Binder design notes: a two-helix minibinder on the chemotaxis protein CheW

The most distinctive feature of this site is an isoleucine on a β-strand of CheW, exposed enough that four residues from a single binder helix rest on it. The target is the chemotaxis protein CheW from Acetobacteraceae, an adaptor that links chemoreceptors to the kinase CheA.

Target sequence: MSLEEKKQTDGQVNGVSPVSSGGREQMIIFTVGEQRYCIPILSIKEIREFEDPTYLPHCPAYVEGAINIRGNIVTVVNLANYLGTAPQADNERRVVIIIEDGASRATCGLLVDSVIGITEIALDEIQPISVDGGAAELSGLVSIGERVIRILRLDTVLSRLLGDQAVSTAAG

The binder is a 63-residue minibinder made of two helices joined by a short loop.

Starting design: NQEELEELKEELKQLKREALEAYIEFMNKNRGKDRAAIEFFQEVFRFLKKMLEMVKEMEKEEQ

Structure prediction before any mutation:
Amino acid sequence: MSLEEKKQTDGQVNGVSPVSSGGREQMIIFTVGEQRYCIPILSIKEIREFEDPTYLPHCPAYVEGAINIRGNIVTVVNLANYLGTAPQADNERRVVIIIEDGASRATCGLLVDSVIGITEIALDEIQPISVDGGAAELSGLVSIGERVIRILRLDTVLSRLLGDQAVSTAAG
Amino acid sequence: NQEELEELKEELKQLKREALEAYIEFMNKNRGKDRAAIEFFQEVFRFLKKMLEMVKEMEKEEQ
């Protein structure tokens, strides 16, 4: 009964991959205030529900504190404070996204208001953001379903955290 | 070889995406209940991270 019809998966013309050209990246989408942000899923070590962290003295105001992850101390960055925006008022859904920079192995937690989901973006659809635009924390914008998603520049976040902690220590 | 490493790397990336999607759905529905399930997902993420690092090290040695 089954017909001999060949699958539409005969991608001999596109044997490499239907989406390999131009590069694509899997991104996690999350909210901070009323804005949507994303980062690559390959930068994520794990995701945890937010619990009050241990207070860290002499840290920048955007540092929420530290948490212990299996014996490793991870600094938690409050992204709303870091970005200078108001968080959502009812934050029972807050999570901490633990990230690691592949080159430096630097690690931190990003406190966000909620996680929406994962999507794939085409790298050639990203609208780059100039650092002169006052958005050094963002590498670009992408439109998904009439919404603008802000791409967070993780290396900048990590570098600023380390630099601000070093300056704070030296001053005080 | 190089082609096999690239295919394995892509499969591991796909598994990571699927695990994260499952975990996000789980969190949205359960709101932190079932600690055993949460720990299971964290073990999966830790395992996948280790595998991706191992493939990356093997790629360096092939270069």

The strand isoleucine is the target's Ile118. In the starting design, Arg17, Leu20, Glu21 and Ile24 of the binder's first helix all pack on it. Around it the target offers more greasy surface (Ile41, Leu42, Ile47, Val95, Val115) and a rim of charged residues: Lys45, Arg48, Arg93 and Arg105 are positive, while Glu46, Glu49, Glu51 and Glu100 are negative. The binder's second helix faces much of that rim. Every structure and every binding effect on this page is computed by a model; none has been measured at the bench.

Below, "the template" means the best design so far by prediction. Each new design is the template plus the mutations named, and it replaces the template only if it is predicted to bind better.

The first design carries Leu20→Met. Leu20 sits in the middle of the binder's first helix and packs on the target's Ile41 and Ile118. Predicted binding verdict for Leu20→Met in the binder: far worse, so the template stays. The model gives no trustworthy placement for Met20, so its new contacts are unknown. Both side chains are greasy, so the likely issue is shape: methionine is longer and unbranched where leucine is compact and branched.

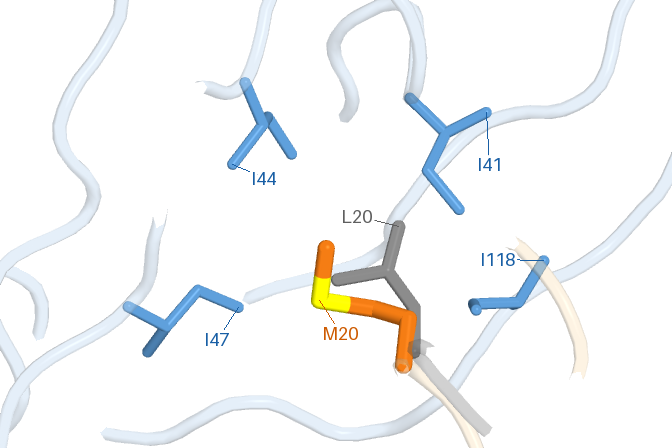
Close-up of Leu20→Met in the binder, with the old side chain in gray, the new one in orange, and the target's Ile41, Ile44, Ile47 and Ile118 in blue. Dashes in these pictures mark polar contacts in a single prediction; only those that persist from model to model count as bonds in the text.

The next design carries Lys49→Arg on the second helix. Lys49 packs on the target's Lys45, forms a salt bridge with the target's Glu100 and lies near the like-charged Arg105. The Lys49→Arg variant looks, by prediction, like neither a better nor a worse binder than the template, which is kept. Arg49 still packs on Lys45, now with their like charges close, and still pairs with Glu100. The retained positive charge probably accounts for the even result.

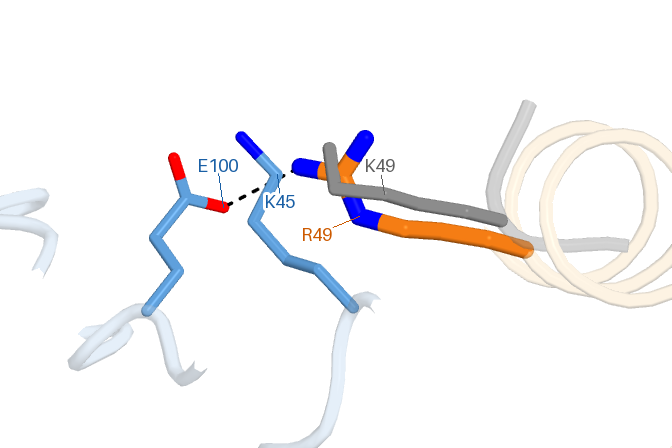
Close-up of Lys49→Arg in the binder, with the target's Lys45 and Glu100.

Ile24→Tyr comes next, one helical turn along from Leu20. Ile24 packs on the target's Val115 and Ile118. Ile24→Tyr, predicted call: far worse. The template is unchanged. No reliable position emerges for the tyrosine. A plausible reason is that a larger ring with a polar hydroxyl suits this greasy patch less well than a compact aliphatic side chain.

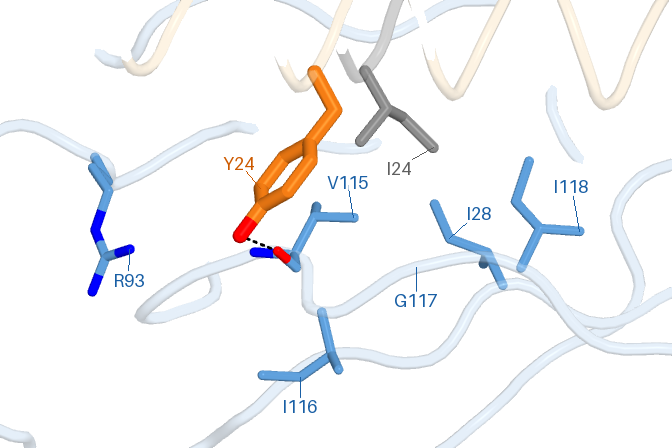
Close-up of Ile24→Tyr in the binder, with the target's Ile28, Arg93, Val115, Ile116, Gly117 and Ile118.

Arg31→Pro changes the loop between the helices. In the template, Arg31 has no favorable contact; it simply lies near the target's Arg93, which carries the same charge. Predicted binding verdict for Arg31→Pro in the binder: worse, and the template stands. The modelled pose of the proline is too uncertain to read contacts from. The old contacts don't explain the drop, since removing a like-charged neighbor might have been expected to help.

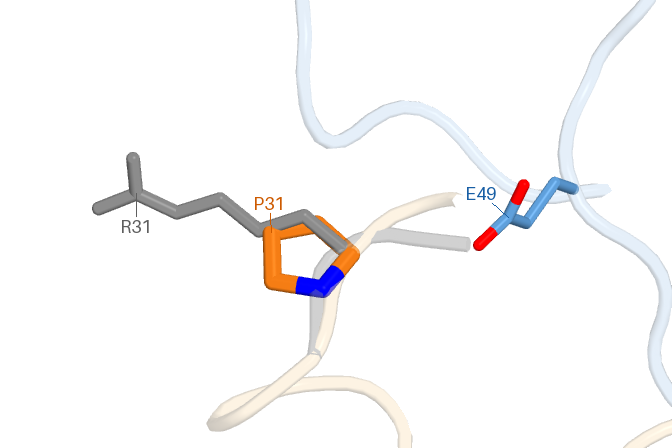
Close-up of Arg31→Pro in the binder, with the variant laid onto the earlier design's pose and the target's Glu49 shown.

The next design combines three mutations: Lys13→Tyr, Ile24→Tyr and Arg31→Ser. Lys13, early in the first helix, packs on the target's Leu42; Ile24 packs on Val115 and Ile118; Arg31 lies near Arg93. The triple variant looks like a far worse binder than the template in the prediction, and is not carried forward. None of the three new side chains is placed with confidence. Ile24→Tyr was predicted to do similar harm alone, so it may account for much of the loss, but the effects of Tyr13 and Ser31 can't be separated out.

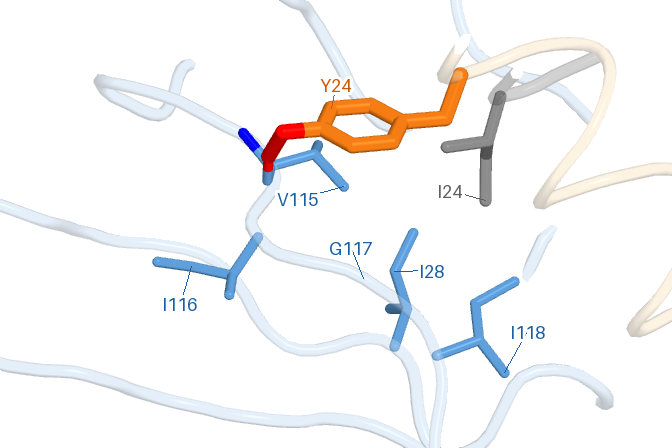
Close-up of Ile24→Tyr in the triple variant, with the target's Ile28, Val115, Ile116, Gly117 and Ile118.

Another triple follows: Lys13→Ile, Asp34→Tyr and Gln42→Asn. Lys13 packs on the target's Leu42. Asp34, near the start of the second helix, has no steady contact with the target. Gln42, further along that helix, packs on the target's Glu46, and its side chain hydrogen-bonds to the backbone of Ile47. Lys13→Ile with Asp34→Tyr and Gln42→Asn, predicted call: better. This design becomes the template. Ile13 makes only light contact with the target's Gln26, Ile41 and Leu42, Tyr34 still has no steady partner, and Asn42 keeps both of glutamine's contacts. Nearby, the binder's Arg46 now packs on the target's Lys45 and Glu46, and the side chain of Lys49 bonds to the backbone of Leu42, though its salt bridge with Glu100 is lost. The greasy Ile13 may suit Leu42 better than a charged lysine, but no single mutation can be credited.

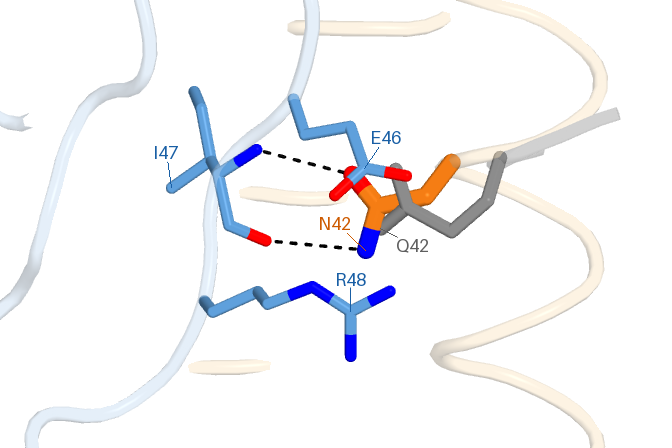
Close-up of Gln42→Asn in the binder, with the target's Glu46, Ile47 and Arg48.

Lys49→Arg is now tried on the new template. Here Lys49 packs on the target's Lys45 and Glu100, and its side chain hydrogen-bonds to the backbone of Leu42 and Glu100. Predicted binding verdict for Lys49→Arg in this binder: worse, so the template is retained. Arg49 packs on Lys45 and gains a salt bridge with Glu100, but both backbone hydrogen bonds go. The binder's Arg46 also loses its packing on Lys45 and Glu46 and its salt bridge with Glu46. Losing those bonds is the likely cause, and it fits the even result in the starting design, where Lys49 had no such bonds to lose.

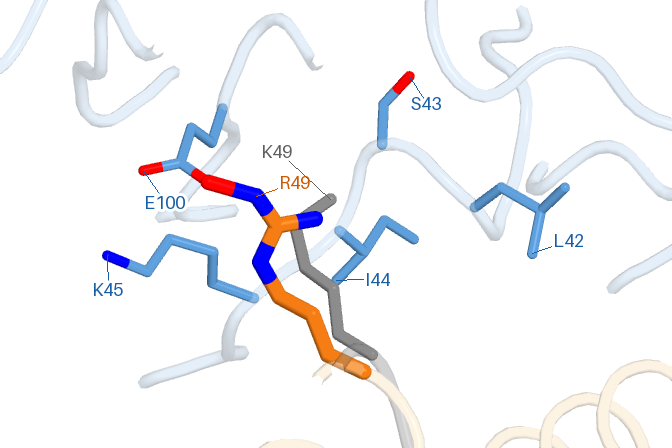
Close-up of Lys49→Arg in the binder, with the target's Leu42, Ser43, Ile44, Lys45 and Glu100.

Gln63→Phe alters the binder's last residue, which has no steady contact with the target. The Gln63→Phe variant looks, in the model, like a far worse binder than the template, which stays in place. The phenylalanine has no dependable pose, and the contacts offer no explanation for so large a drop.

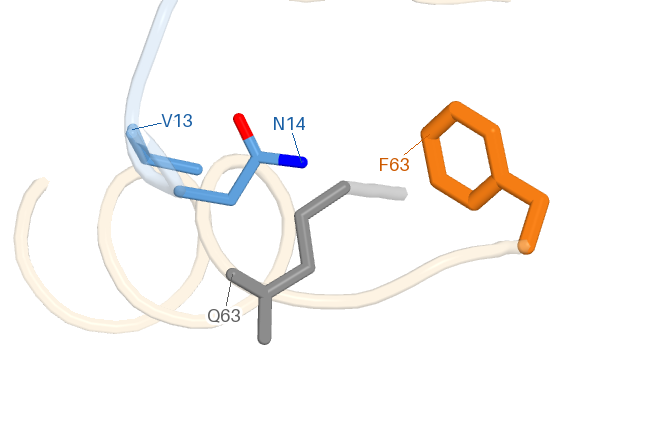
Close-up of Gln63→Phe in the binder, with the variant laid onto the earlier design's pose and the target's Val13 and Asn14 shown.

Arg31→Pro returns on the current template, where Arg31 is much busier than before. It packs on the target's Glu49 and Arg93, forms a salt bridge with Glu49, and its side chain hydrogen-bonds to the backbone of Glu92 and Arg94. Arg31→Pro, predicted call: better. It becomes the template. Pro31 keeps only the packing on Arg93. Elsewhere, Lys49 regains its salt bridge with Glu100 but loses its hydrogen bond to that residue's backbone, and Arg46 no longer packs on Glu46. The contacts don't explain the gain, and the same mutation was predicted to hurt the starting design, so its effect depends on the surrounding sequence.

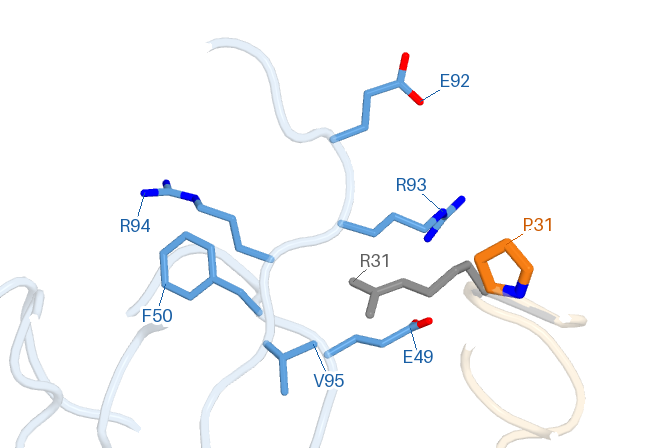
Close-up of Arg31→Pro in the binder, with the target's Glu49, Phe50, Glu92, Arg93, Arg94 and Val95.

Ile24→Arg revisits the greasy center of the first helix. Ile24 now packs on the target's Ile28, Val115, Gly117 and Ile118. Predicted binding verdict for Ile24→Arg in the binder: far worse. The template holds. The arginine's position can't be trusted, but a charged side chain facing a mostly greasy patch, with no acidic partner among those four residues, is a likely reason.

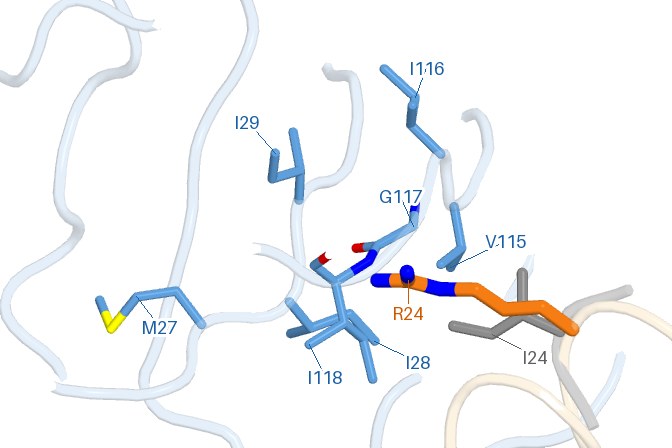
Close-up of Ile24→Arg in the binder, with the variant laid onto the earlier design's pose and the target's Met27, Ile28, Ile29, Val115, Ile116, Gly117 and Ile118 shown.

Arg35→Val sits near the start of the second helix, where Arg35 forms a salt bridge with the target's Glu51. The Arg35→Val variant looks like a far worse binder than the template, according to the prediction, and is dropped. Val35 has no steady contact with the target, and the binder's Glu39 also loses its salt bridge with the target's Arg48. Valine has no charge with which to answer Glu51, which probably contributes to the loss.

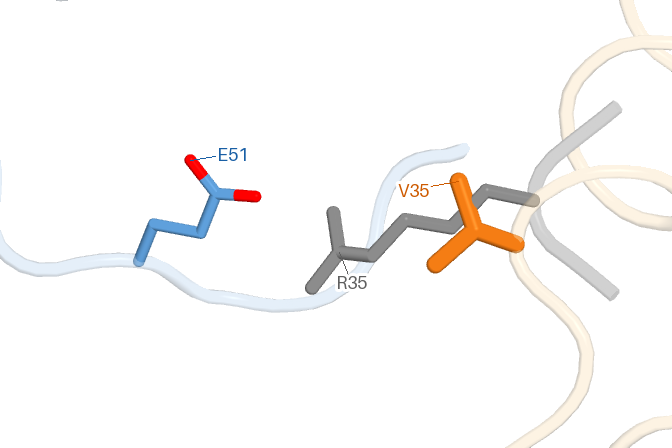
Close-up of Arg35→Val in the binder, with the target's Glu51.

Glu6→Lys reverses a charge near the beginning of the first helix. Glu6 has no steady contact with the target. Glu6→Lys, predicted call: no real difference, and the template is kept. Lys6 has no steady contact either, which fits the flat outcome.

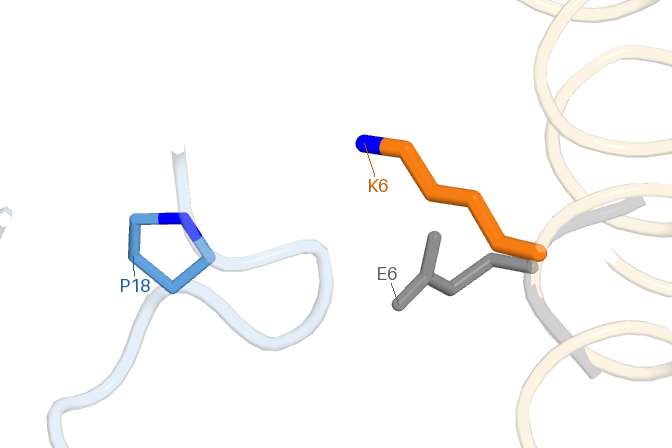
Close-up of Glu6→Lys in the binder, with the target's Pro18.

Glu21→Phe lies beside Leu20 on the first helix. Glu21 packs on the target's Ile118. Predicted binding verdict for Glu21→Phe in the binder: worse, leaving the template as it was. Phe21 makes only slight contact with Ile118. The greasier side chain gains no extra hold here, perhaps because the bulky ring does not fit well.

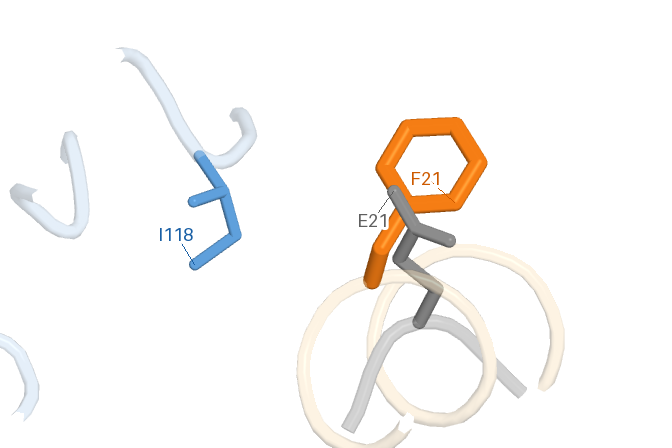
Close-up of Glu21→Phe in the binder, with the target's Ile118.

Leu20→Ser tests a small polar side chain at position 20, where leucine packs on the target's Ile41 and Ile118. The Leu20→Ser variant looks like a far worse binder than the template by the model's estimate, so the leucine stays. Serine's pose is unreliable. It is smaller and more polar than leucine, so it probably gives up much of the greasy contact with those two isoleucines.

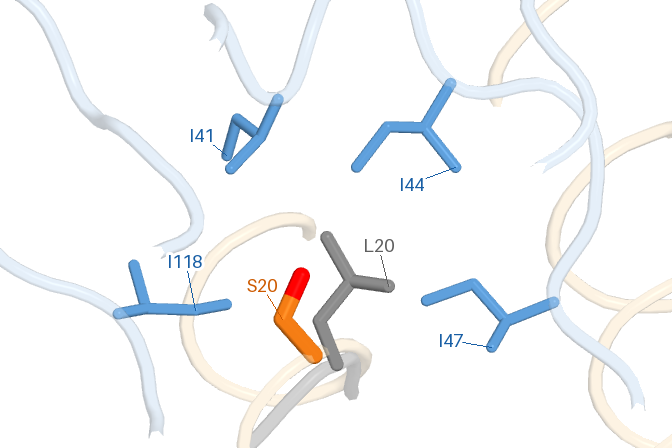
Close-up of Leu20→Ser in the binder, with the variant laid onto the earlier design's pose and the target's Ile41, Ile44, Ile47 and Ile118 shown.

Leu20→Phe goes the other way at the same position, replacing leucine's contacts with Ile41 and Ile118 by whatever a larger aromatic can make. Leu20→Phe, predicted call: far worse. The template remains. Again the model settles on no convincing pose. Phenylalanine is greasy enough, so its size and flat shape are the more likely problem.

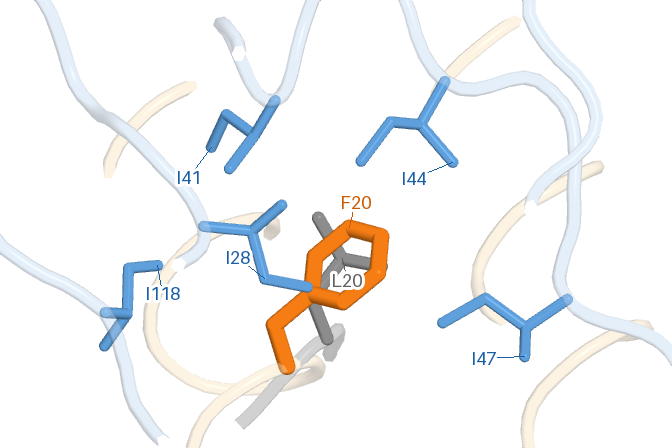
Close-up of Leu20→Phe in the binder, with the target's Ile28, Ile41, Ile44, Ile47 and Ile118.

The next design joins Glu6→Asp, Ile13→Val and Tyr23→Gln, all on the first helix. Glu6 has no steady contact; Ile13 packs on the target's Leu42; Tyr23 packs on the target's Ile47, and its side chain hydrogen-bonds to that residue's backbone. Predicted binding verdict for the three mutations together: worse, and the template is unchanged. Asp6 still touches nothing steadily and Val13 still packs on Leu42. Gln23 keeps the hydrogen bond but loses the packing on Ile47. The missing aromatic ring is a reasonable suspect, though the design doesn't isolate it.

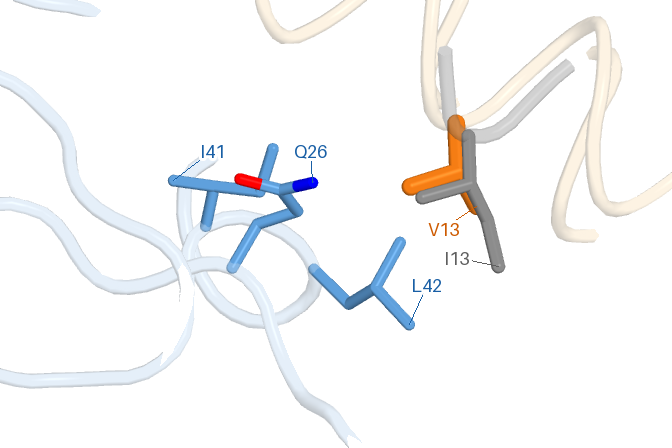
Close-up of Ile13→Val in the binder, with the target's Gln26, Ile41 and Leu42.

Arg17→Glu, Asn30→Asp and Pro31→Ala come together next. Arg17 packs on the target's Gln26 and Ile118, and its side chain hydrogen-bonds to Gln26 and to the backbone of Ile118. Asn30 lightly touches the target's Glu49, and Pro31 packs on Arg93. This triple variant looks like a far worse binder than the template, as modelled, and goes no further. None of the new side chains has a reliable pose. Asp30 would bring a negative charge close to the negative Glu49, which may hurt, but the three effects can't be told apart.

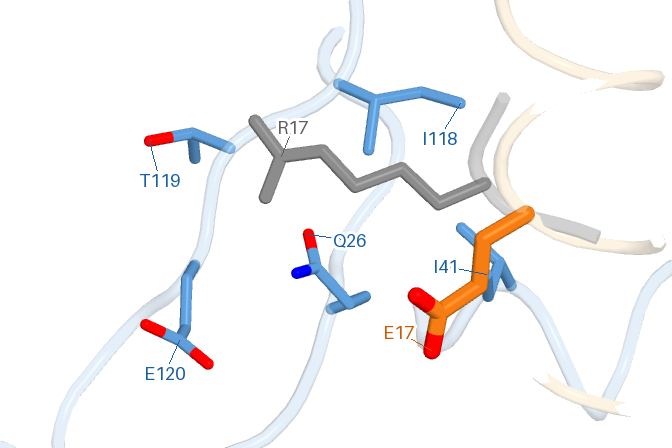
Close-up of Arg17→Glu in the binder, with the target's Gln26, Ile41, Ile118, Thr119 and Glu120.

Ile38→Arg changes the second helix one turn after Tyr34. Ile38 has no steady contact with the target. Ile38→Arg, predicted call: far better. It becomes the template. Arg38 forms a salt bridge with the target's Glu49 and packs on the target's Arg48, despite their like charges. Tyr34 now packs on Glu49 as well, and its side chain hydrogen-bonds to that residue's backbone. Some contacts go in exchange, including the salt bridge between the binder's Glu39 and the target's Arg48. The likeliest reason for the gain is a positive charge placed within reach of an acidic residue, where an idle greasy side chain stood before.

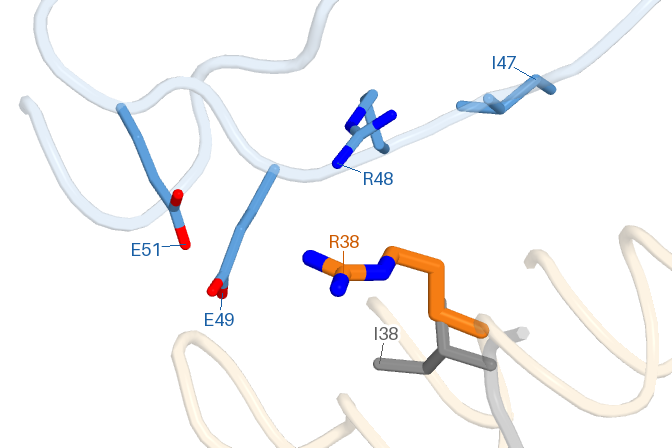
Close-up of Ile38→Arg in the binder, with the target's Ile47, Arg48, Glu49 and Glu51.

That last template is the best design overall. It differs from the start by Lys13→Ile, Arg31→Pro, Asp34→Tyr, Ile38→Arg and Gln42→Asn, and is predicted to bind far better than the starting design.

Best design: NQEELEELKEELIQLKREALEAYIEFMNKNPGKYRAAREFFNEVFRFLKKMLEMVKEMEKEEQ

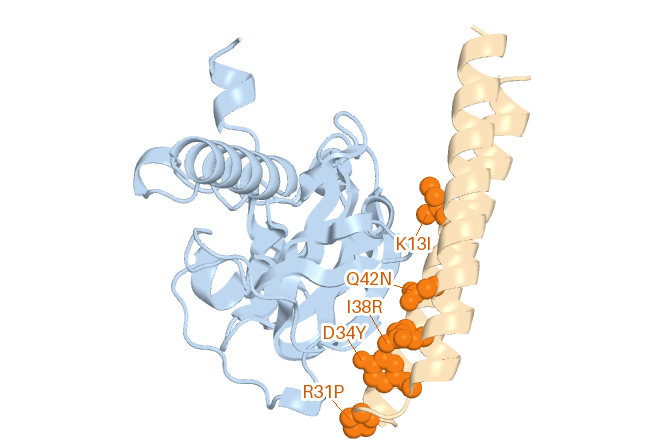
The whole complex, with the target in pale blue, the binder in pale orange, and the side chains that differ from the starting design as orange spheres.

What the predictions favor for this target is a greasy first helix and a second helix with well-placed positive charges. At the center, binder positions 20 and 24 face the target's Ile41, Ile118, Ile28 and Val115, and call for leucine and isoleucine respectively. Methionine, serine and phenylalanine are all predicted to fail badly at position 20, as are tyrosine and arginine at 24, so greasiness alone is not enough and shape seems to matter. Glu21 is better left alone than made phenylalanine. A tyrosine at 23, which both packs on Ile47 and bonds to its backbone, and an arginine at 17, near Gln26 and Ile118, look worth keeping, though their replacements were only tried in combinations. The same doubt covers isoleucine at 13, tyrosine at 34 and asparagine at 42.

On the second helix, the acidic pair Glu49 and Glu51 favors arginine at binder positions 35 and 38, the two clearest cases for charge pairing. Near Glu100, lysine at 49 is the safer choice, since arginine is predicted to be level in one background and worse in another. Proline at 31 is favored only in the later background, so it should be retested whenever its surroundings change. The things to avoid are charge or awkward bulk against the greasy center, loss of the positive charge facing Glu51, and a phenylalanine at the binder's last position, even though the contacts don't show why that one hurts.